Nanobody design against a Bacillota FeoA-like protein

The target is the ferrous iron transporter FeoA-like domain-containing protein from Bacillota.

Target sequence: MVLTDLRQGQKAVITNLAITNEVVKQRLLHMGMHEGEKICVKCVMPFGGPVMVEVDGQYICLRRKEAACIGVR

Starting nanobody (VHH), numbered sequentially along the chain: EVQLVESGGGVVQPGGSLRLSCAASGFTSSADFMYWYRQAAGIERELIASINIDGEAYYVDSVKGRFTISRDNSENTMYLQMNSLRAEDTGLYYCAAWYDDDDDSYMYWGQGTLVTVSS

Computed backbone of the complex, before any changes:
Amino acid sequence: MVLTDLRQGQKAVITNLAITNEVVKQRLLHMGMHEGEKICVKCVMPFGGPVMVEVDGQYICLRRKEAACIGVR
Amino acid sequence: EVQLVESGGGVVQPGGSLRLSCAASGFTSSADFMYWYRQAAGIERELIASINIDGEAYYVDSVKGRFTISRDNSENTMYLQMNSLRAEDTGLYYCAAWYDDDDDSYMYWGQGTLVTVSS
Repeated sequence: MVLTDLRQGQKAVITNLAITNEVVKQRLLHMGMHEGEKICVKCVMPFGGPVMVEVDGQYICLRRKEAACIGVR
Repeated sequence: EVQLVESGGGVVQPGGSLRLSCAASGFTSSADFMYWYRQAAGIERELIASINIDGEAYYVDSVKGRFTISRDNSENTMYLQMNSLRAEDTGLYYCAAWYDDDDDSYMYWGQGTLVTVSS
């Protein structure tokens, strides 16, 4: 299951980060997006806009293509 | 230095109108998406409207029909026309801008402009 399968307000646990752009991947890891962390979808922006999530009390904005590469359970 | 600066907030009676502006400075391109959020005391910020670079707008149900978002890409400015204001619309109004780059992407936030709707 990937992050884009979640609806606004849903919570899950990160299982992997299959992001191909290494610069983006390292930034997300630095911001606390690690395997095993709890994640909550705060907002899904319409018209191809970003997905805003909360991890460890911090808000992170993700492109939909990045969110589709984040495994969750 | 890149900045988003909101303006146009103030005190208004119920049923009144205000027009908020968000000016983006220090950016070399137009934002892919721009947003208005509001925050009432003791509550998390909530999205109220968004607009993409093509001018397509989205509104949450509580403001649909009363608020109009627009943008002028040549001036790098976004607007929120707020009509038929209610006491529940009181709060700090933030603009946000999402800049998408192939290597990275950024969400920028303004400092907020206060809107008070009281009789």

All structures here are computed models, and the binding outcomes drawn from them are predictions, not measurements.

The starting design serves as the reference, and the first mutant changes its CDR3 loop: tryptophan 98 to tyrosine and aspartate 100 to serine. The reference has no reliable placement on the target, so what these residues touch is unknown. For this mutant, predicted binding is weaker than that of the reference. It has a smaller aromatic ring and less negative charge, but it cannot be placed either, so no contact explains the loss.

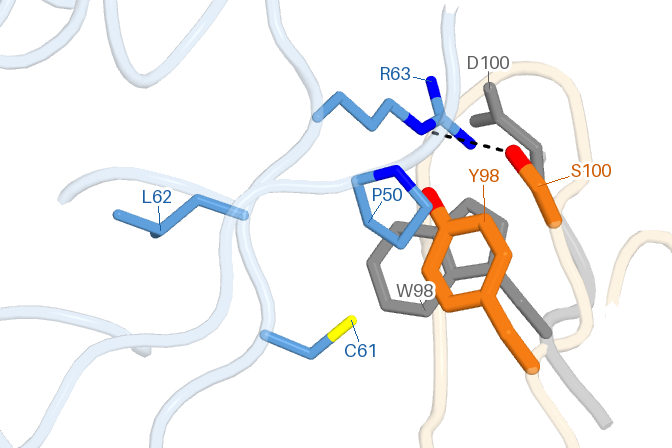
Tryptophan 98 to tyrosine and aspartate 100 to serine, with old side chains in gray, new ones in orange, and target Pro50, Cys61, Leu62 and Arg63 in blue. The close-ups each come from a single predicted structure, whose polar contacts are dashed; the description keeps to bonds found in a majority of the models.

The next swaps are phenylalanine 33 to methionine in CDR1 and methionine 107 to tryptophan in CDR3, where the old residues have no known partners. With these, the binder is predicted to end up binding worse. One site trades a ring for a flexible chain and the other does the reverse, but the complex is too uncertain to show which matters.

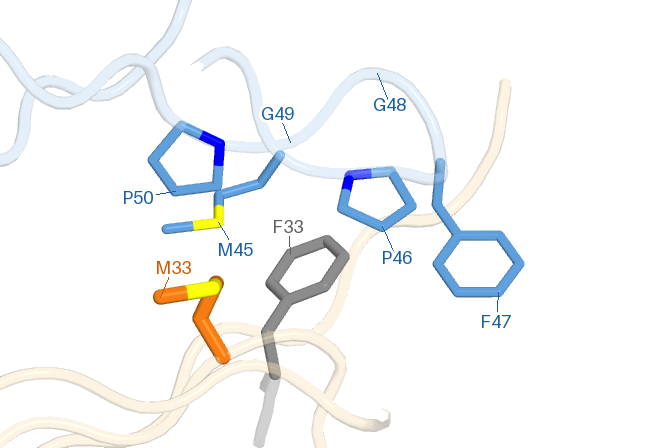
Phenylalanine 33 to methionine, with the target stretch from Met45 to Pro50.

Aspartate 100 to glycine and aspartate 104 to serine remove acidic side chains from CDR3, neither with assignable contacts. Computed binding by this mutant trails that of the reference. No clear binding position emerges, so lost charge and a floppier loop are only possible causes.

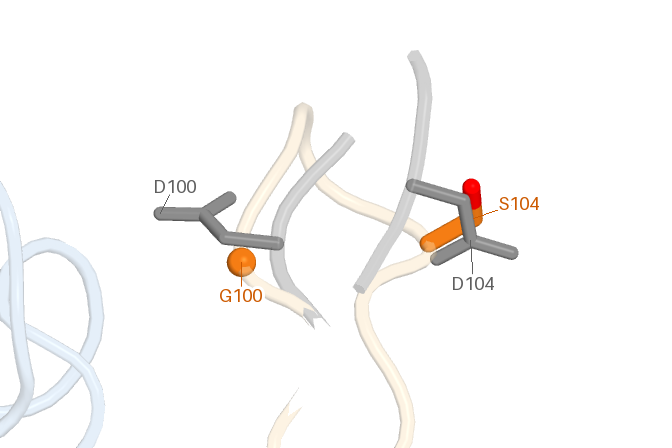
Aspartate 104 to serine and aspartate 100 to glycine, with the old binder overlaid on the new pose and no target residue near enough to draw.

Aspartate 102 to tryptophan and methionine 107 to phenylalanine put aromatic rings at CDR3 sites whose partners are undefined. Here, predicted binding is on par with that of the reference. The added hydrophobic surface does not settle the nanobody on the target, and the swaps are not kept.

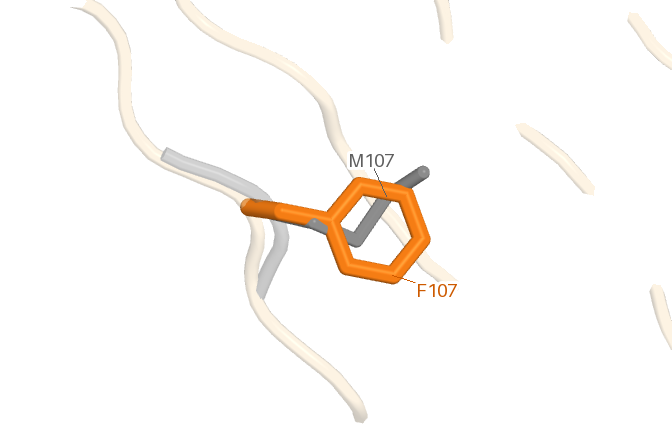
Methionine 107 to phenylalanine, with the old binder overlaid on the new pose and no target residue within drawing range.

Another mutant pairs tyrosine 58 to phenylalanine in CDR2 with aspartate 100 to serine, again without known contacts to go on. The binder comes out binding worse in the prediction. Its placement stays unresolved, and losing the tyrosine hydroxyl cannot be separated from losing the aspartate's charge.

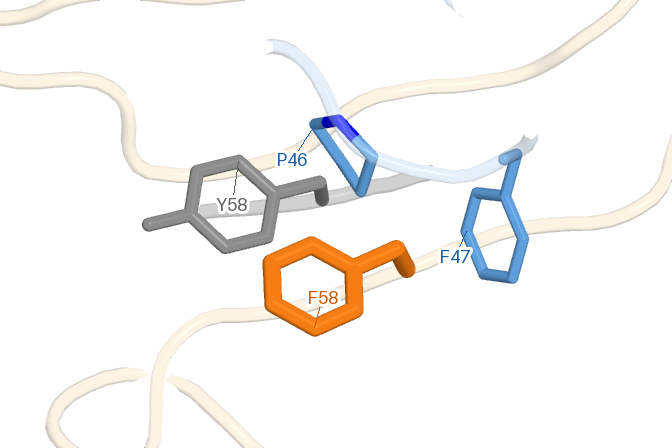
Tyrosine 58 to phenylalanine, with target Pro46 and Phe47.

Tyrosine 35 to leucine removes a ring from CDR1, while asparagine 52 to tryptophan adds one to CDR2. Neither old residue has an established partner. Modeled binding by this mutant falls behind that of the reference, and there is no dependable interface from which to read a cause.

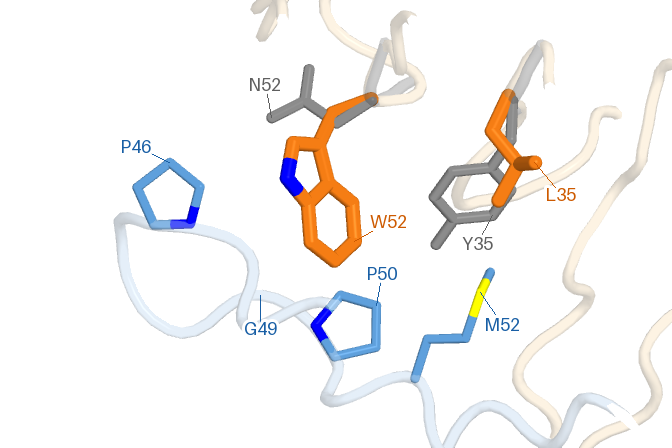
Tyrosine 35 to leucine and asparagine 52 to tryptophan, with the old binder overlaid on the new pose beside target Pro46, Gly49, Pro50 and Met52.

Aspartate 100 to tryptophan and serine 105 to tryptophan replace small polar CDR3 residues, their contacts unknown, with bulky rings. This mutant's binding is predicted to be weaker than that of the reference, and its position remains uncertain. Serine, glycine and tryptophan at binder position 100 have all appeared in weaker mutants, which suggests that the aspartate is useful, although it is never swapped alone.

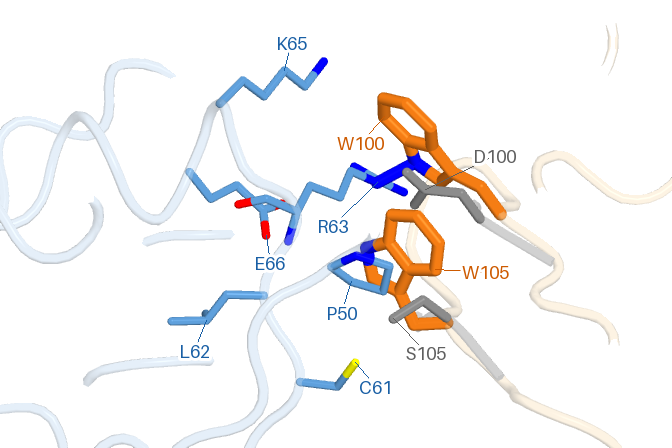
Serine 105 to tryptophan and aspartate 100 to tryptophan, with the old binder overlaid on the new pose beside target Pro50, Cys61 to Arg63, Lys65 and Glu66.

Asparagine 52 to tryptophan now comes with serine 105 to aspartate, both at sites with no defined contacts. With this pair, the binder is expected to bind worse. The model gives no trustworthy arrangement. Both mutants with binder Trp52 lose ground, so the ring may be too large, though the accompanying swaps could be responsible.

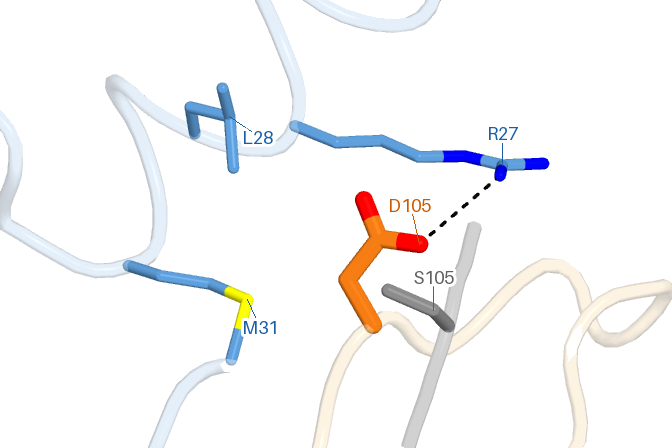
Serine 105 to aspartate, with the old binder overlaid on the new pose beside target Arg27, Leu28 and Met31.

Tyrosine 58 to tryptophan enlarges a CDR2 ring, and aspartate 103 to serine removes a CDR3 charge. What the old residues touch is undetermined. Predicted binding by this mutant lags behind that of the reference, and with the complex still ill defined, the reason stays open.

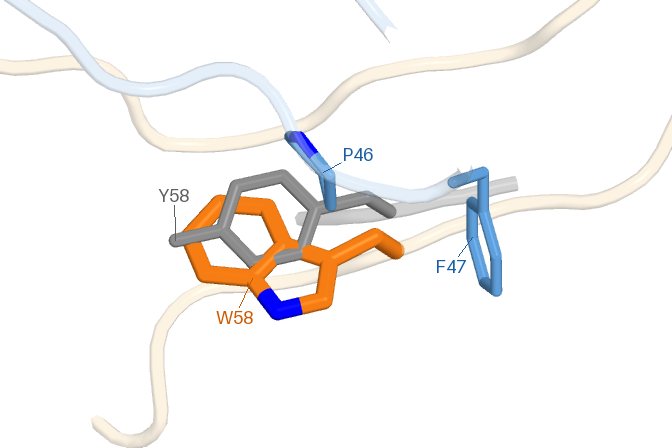
Tyrosine 58 to tryptophan, with target Pro46 and Phe47.

Tyrosine 106 to glycine and methionine 107 to aspartate strip hydrophobic bulk from CDR3, at sites without known partners. For this mutant, computed binding is about level with that of the reference. Contacts can now be read: binder Gly106 grazes target Arg27, and binder Asp107 rests against target Cys61. They bring no evident net gain, so the starting design remains the reference.

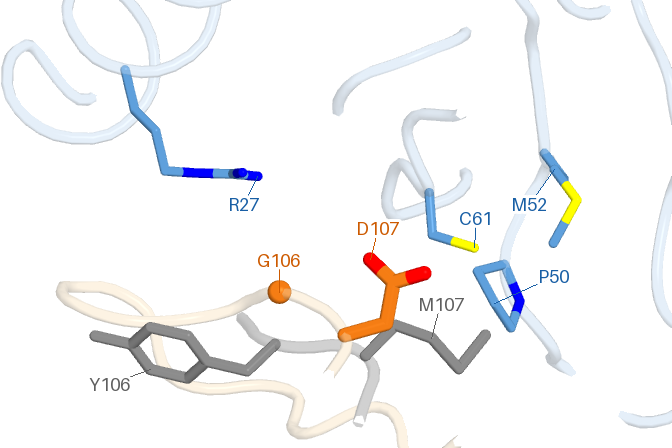
Methionine 107 to aspartate and tyrosine 106 to glycine, with target Arg27, Pro50, Met52 and Cys61.

Glutamate 56 to arginine and tyrosine 58 to alanine reverse a charge and remove a ring in CDR2, where the old contacts are unknown. With these swaps, the binder is predicted to bind far better. Binder Arg56 lies against target Phe47, and binder Ala58 against target Pro46 and Phe47. Alanine plausibly leaves room for this hydrophobic target loop where tyrosine, phenylalanine and tryptophan do not, while arginine's long chain and flat, positive tip suit an aromatic neighbor. Neither swap can be credited alone. Both are carried forward in the new reference.

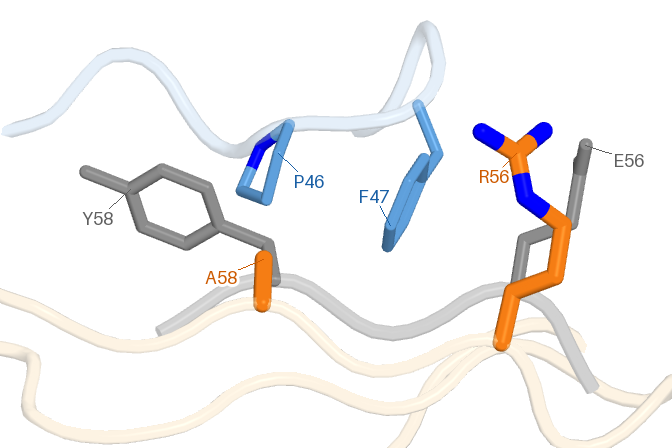
Tyrosine 58 to alanine and glutamate 56 to arginine, with target Pro46 and Phe47.

The next mutant takes tyrosine 35 to asparagine and serine 50 to tyrosine. In the reference, binder Tyr35 leans on target Met45, and Ser50 in CDR2 meets target Pro46. Predicted binding by the mutant falls short of the reference's. Binder Tyr50 covers target Met45, Pro46 and Phe47 and hydrogen bonds to the Pro46 backbone, but binder Asn35 hardly reaches Met45. The nanobody shifts: its Phe33 moves from target Phe47 and Gly49 to Met45 and Pro50, its Asp102 gains a hydrogen bond to target Asn21, and its Trp98 leaves target Leu62. The new contacts probably fail to repay the disturbed packing.

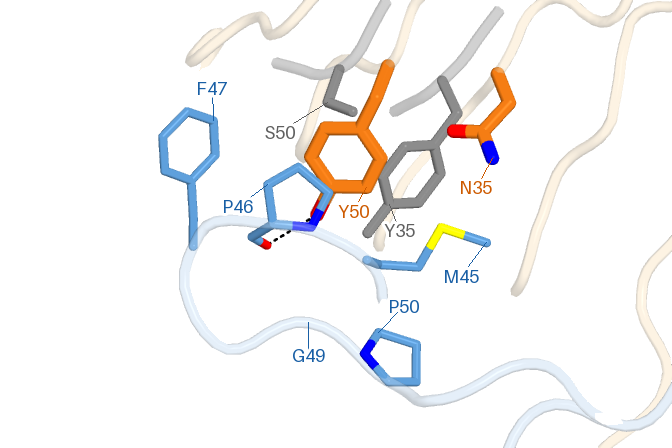
Serine 50 to tyrosine and tyrosine 35 to asparagine, with target Met45, Pro46, Phe47, Gly49 and Pro50.

Alanine 57 to threonine changes a CDR2 residue that only brushes target Phe47, and serine 105 to tyrosine changes a CDR3 residue that sits against target Arg63. Here, modeled binding is weaker than that of the reference. Binder Tyr105 reaches target Arg27, Leu28, Met31, Ile60, Leu62 and Glu66, hydrogen bonds to Glu66, and pairs its backbone with that of target Cys61. Binder Phe33 and Met107 also pick up target Gly48 and Met52, respectively. In the nanobody framework, however, Tyr37 leaves target Met52, and Glu44 loses its salt bridge to target Lys42, along with an unfavorable approach to target Glu54. One reading is that fitting the large ring costs the framework its hold, though binder Thr57 may contribute.

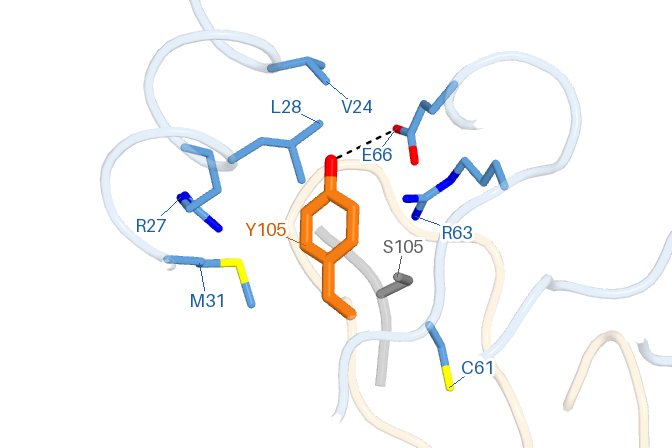
Serine 105 to tyrosine, with the old binder overlaid on the new pose beside target Val24, Arg27, Leu28, Met31, Cys61, Arg63 and Glu66.

Methionine 107 to glutamate is a single swap at a CDR3 residue that nestles against Met45 and Cys61 on the target's strands. The binder ends up binding far worse in the prediction. Its Glu107 keeps target Cys61 but loses Met45. Binder Ser50, Ala58 and Trp98 also lose target Pro46, Phe47 and Leu62, respectively, while binder Phe33 gains target Gly48 and Pro50 and binder Leu47 gains target Met45. The likely cost is pulling a carboxylate out of water onto a nonpolar surface. The earlier Asp107 mutant shows no such drop, but it carries a second swap and is compared with a design that has no settled interface to lose.

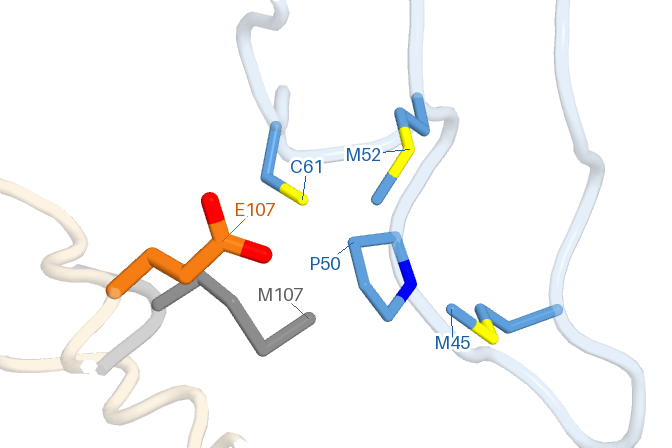
Methionine 107 to glutamate, with target Met45, Pro50, Met52 and Cys61.

Tyrosine 35 to leucine is combined with aspartate 101 to glycine. Binder Tyr35 contacts target Met45, and Asp101 in CDR3 makes a backbone hydrogen bond to target Arg63. Computed binding by this mutant trails that of the reference. Both contacts survive, and binder Phe33 gains target Gly48 and Pro50, but binder Ser50, Ala58 and Trp98 again part from target Pro46, Phe47 and Leu62. A smaller side chain at position 35 or a looser CDR3 may alter how the nanobody sits.

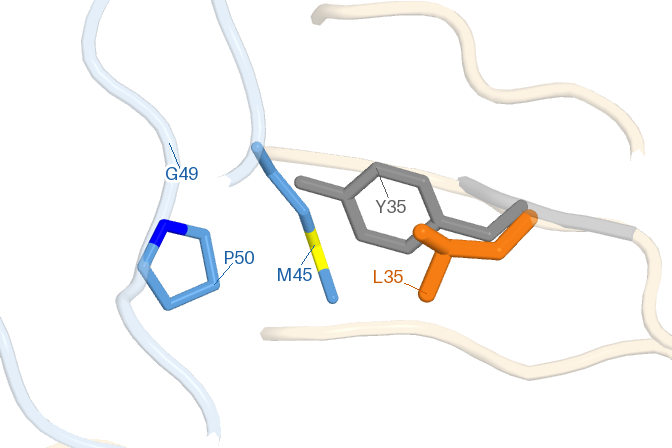
Tyrosine 35 to leucine, with target Met45, Gly49 and Pro50.

Aspartate 32 to asparagine comes with aspartate 101 to threonine. Asp32 in CDR1 has no persistent target contact, while binder Asp101 has its backbone bond to target Arg63. This mutant's predicted binding is far weaker than that of the reference. Binder Asn32 still lacks a steady partner and Thr101 keeps the bond, so the contacts do not explain the drop. Both swaps remove negative charge, which might weaken longer-range attraction to the target's arginines.

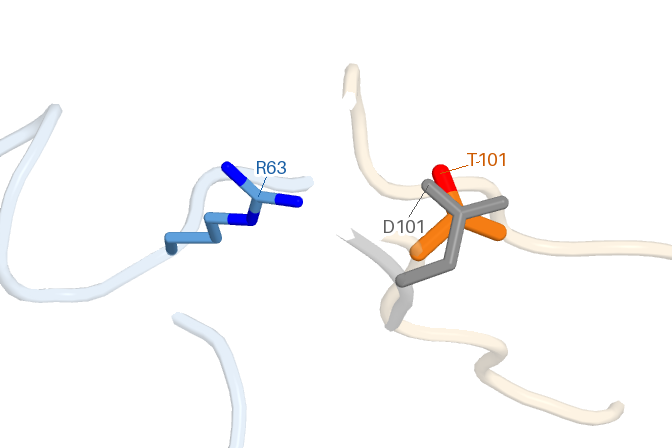
Aspartate 101 to threonine, with target Arg63.

Asparagine 52 to threonine alters a CDR2 residue that just skims target Phe47. With this swap alone, the binder is predicted to bind better. Binder Thr52 now sits against the Phe47 ring. Its compact, methyl-bearing side chain probably suits that surface better than a polar amide, without the bulk of the tryptophan tried earlier. The swap is kept.

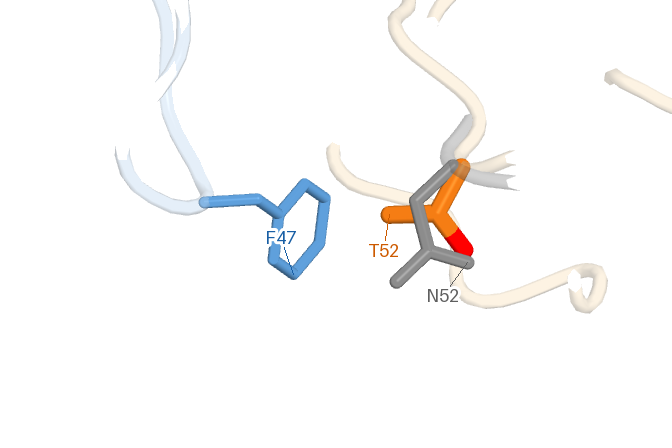
Asparagine 52 to threonine, with target Phe47.

The best design overall carries asparagine 52 to threonine, glutamate 56 to arginine and tyrosine 58 to alanine. It is predicted to bind far better than the start, with moderate confidence in the modeled interface.

Final sequence: EVQLVESGGGVVQPGGSLRLSCAASGFTSSADFMYWYRQAAGIERELIASITIDGRAAYVDSVKGRFTISRDNSENTMYLQMNSLRAEDTGLYYCAAWYDDDDDSYMYWGQGTLVTVSS

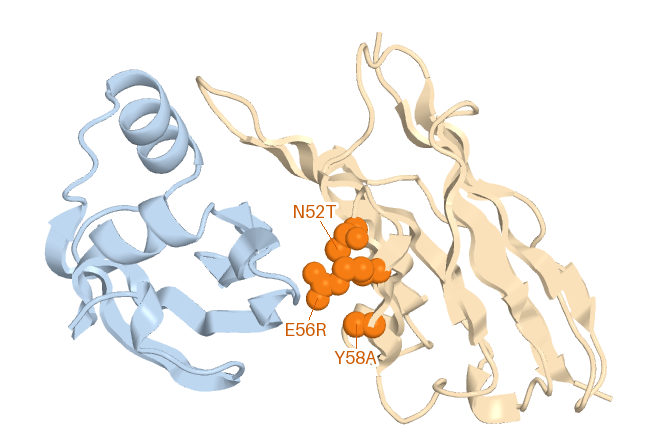
The whole final complex, with the target in pale blue, the binder in pale orange, and side chains that differ from the start as orange spheres.

The predictions favor a binder that fits closely around the target's Pro46 and Phe47 loop, with compact side chains at binder positions 50, 52 and 58, arginine at 56 and phenylalanine at 33. Along the target's strands they favor largely nonpolar packing: binder Tyr35 and Met107 on target Met45, binder Tyr37 and Trp109 on target Met52, and binder Trp98 across target Pro50 and Cys61 to Arg63. The nanobody framework adds Leu47 on target Cys43, Arg45 on target Tyr59, and a salt bridge from Glu44 to target Lys42.

They also favor keeping CDR3 acidic. Binder Asp100 and Asp104 form salt bridges with target Arg63 and Arg27, respectively, although Asp104 lies near the like-charged target Glu66. Backbone hydrogen bonds link binder Asp101 and Asp104 to target Arg63, and binder Asp103 to target Asn21.

The clearest thing to avoid in this modeled interface is glutamate at binder position 107. Paired swaps argue, less directly, against large rings at 50, 52, 58 and 105, against shrinking Tyr35, and against removing the binder's aspartates at 32, 100 and 101. New contacts tend not to improve predicted binding when they come at the expense of existing packing.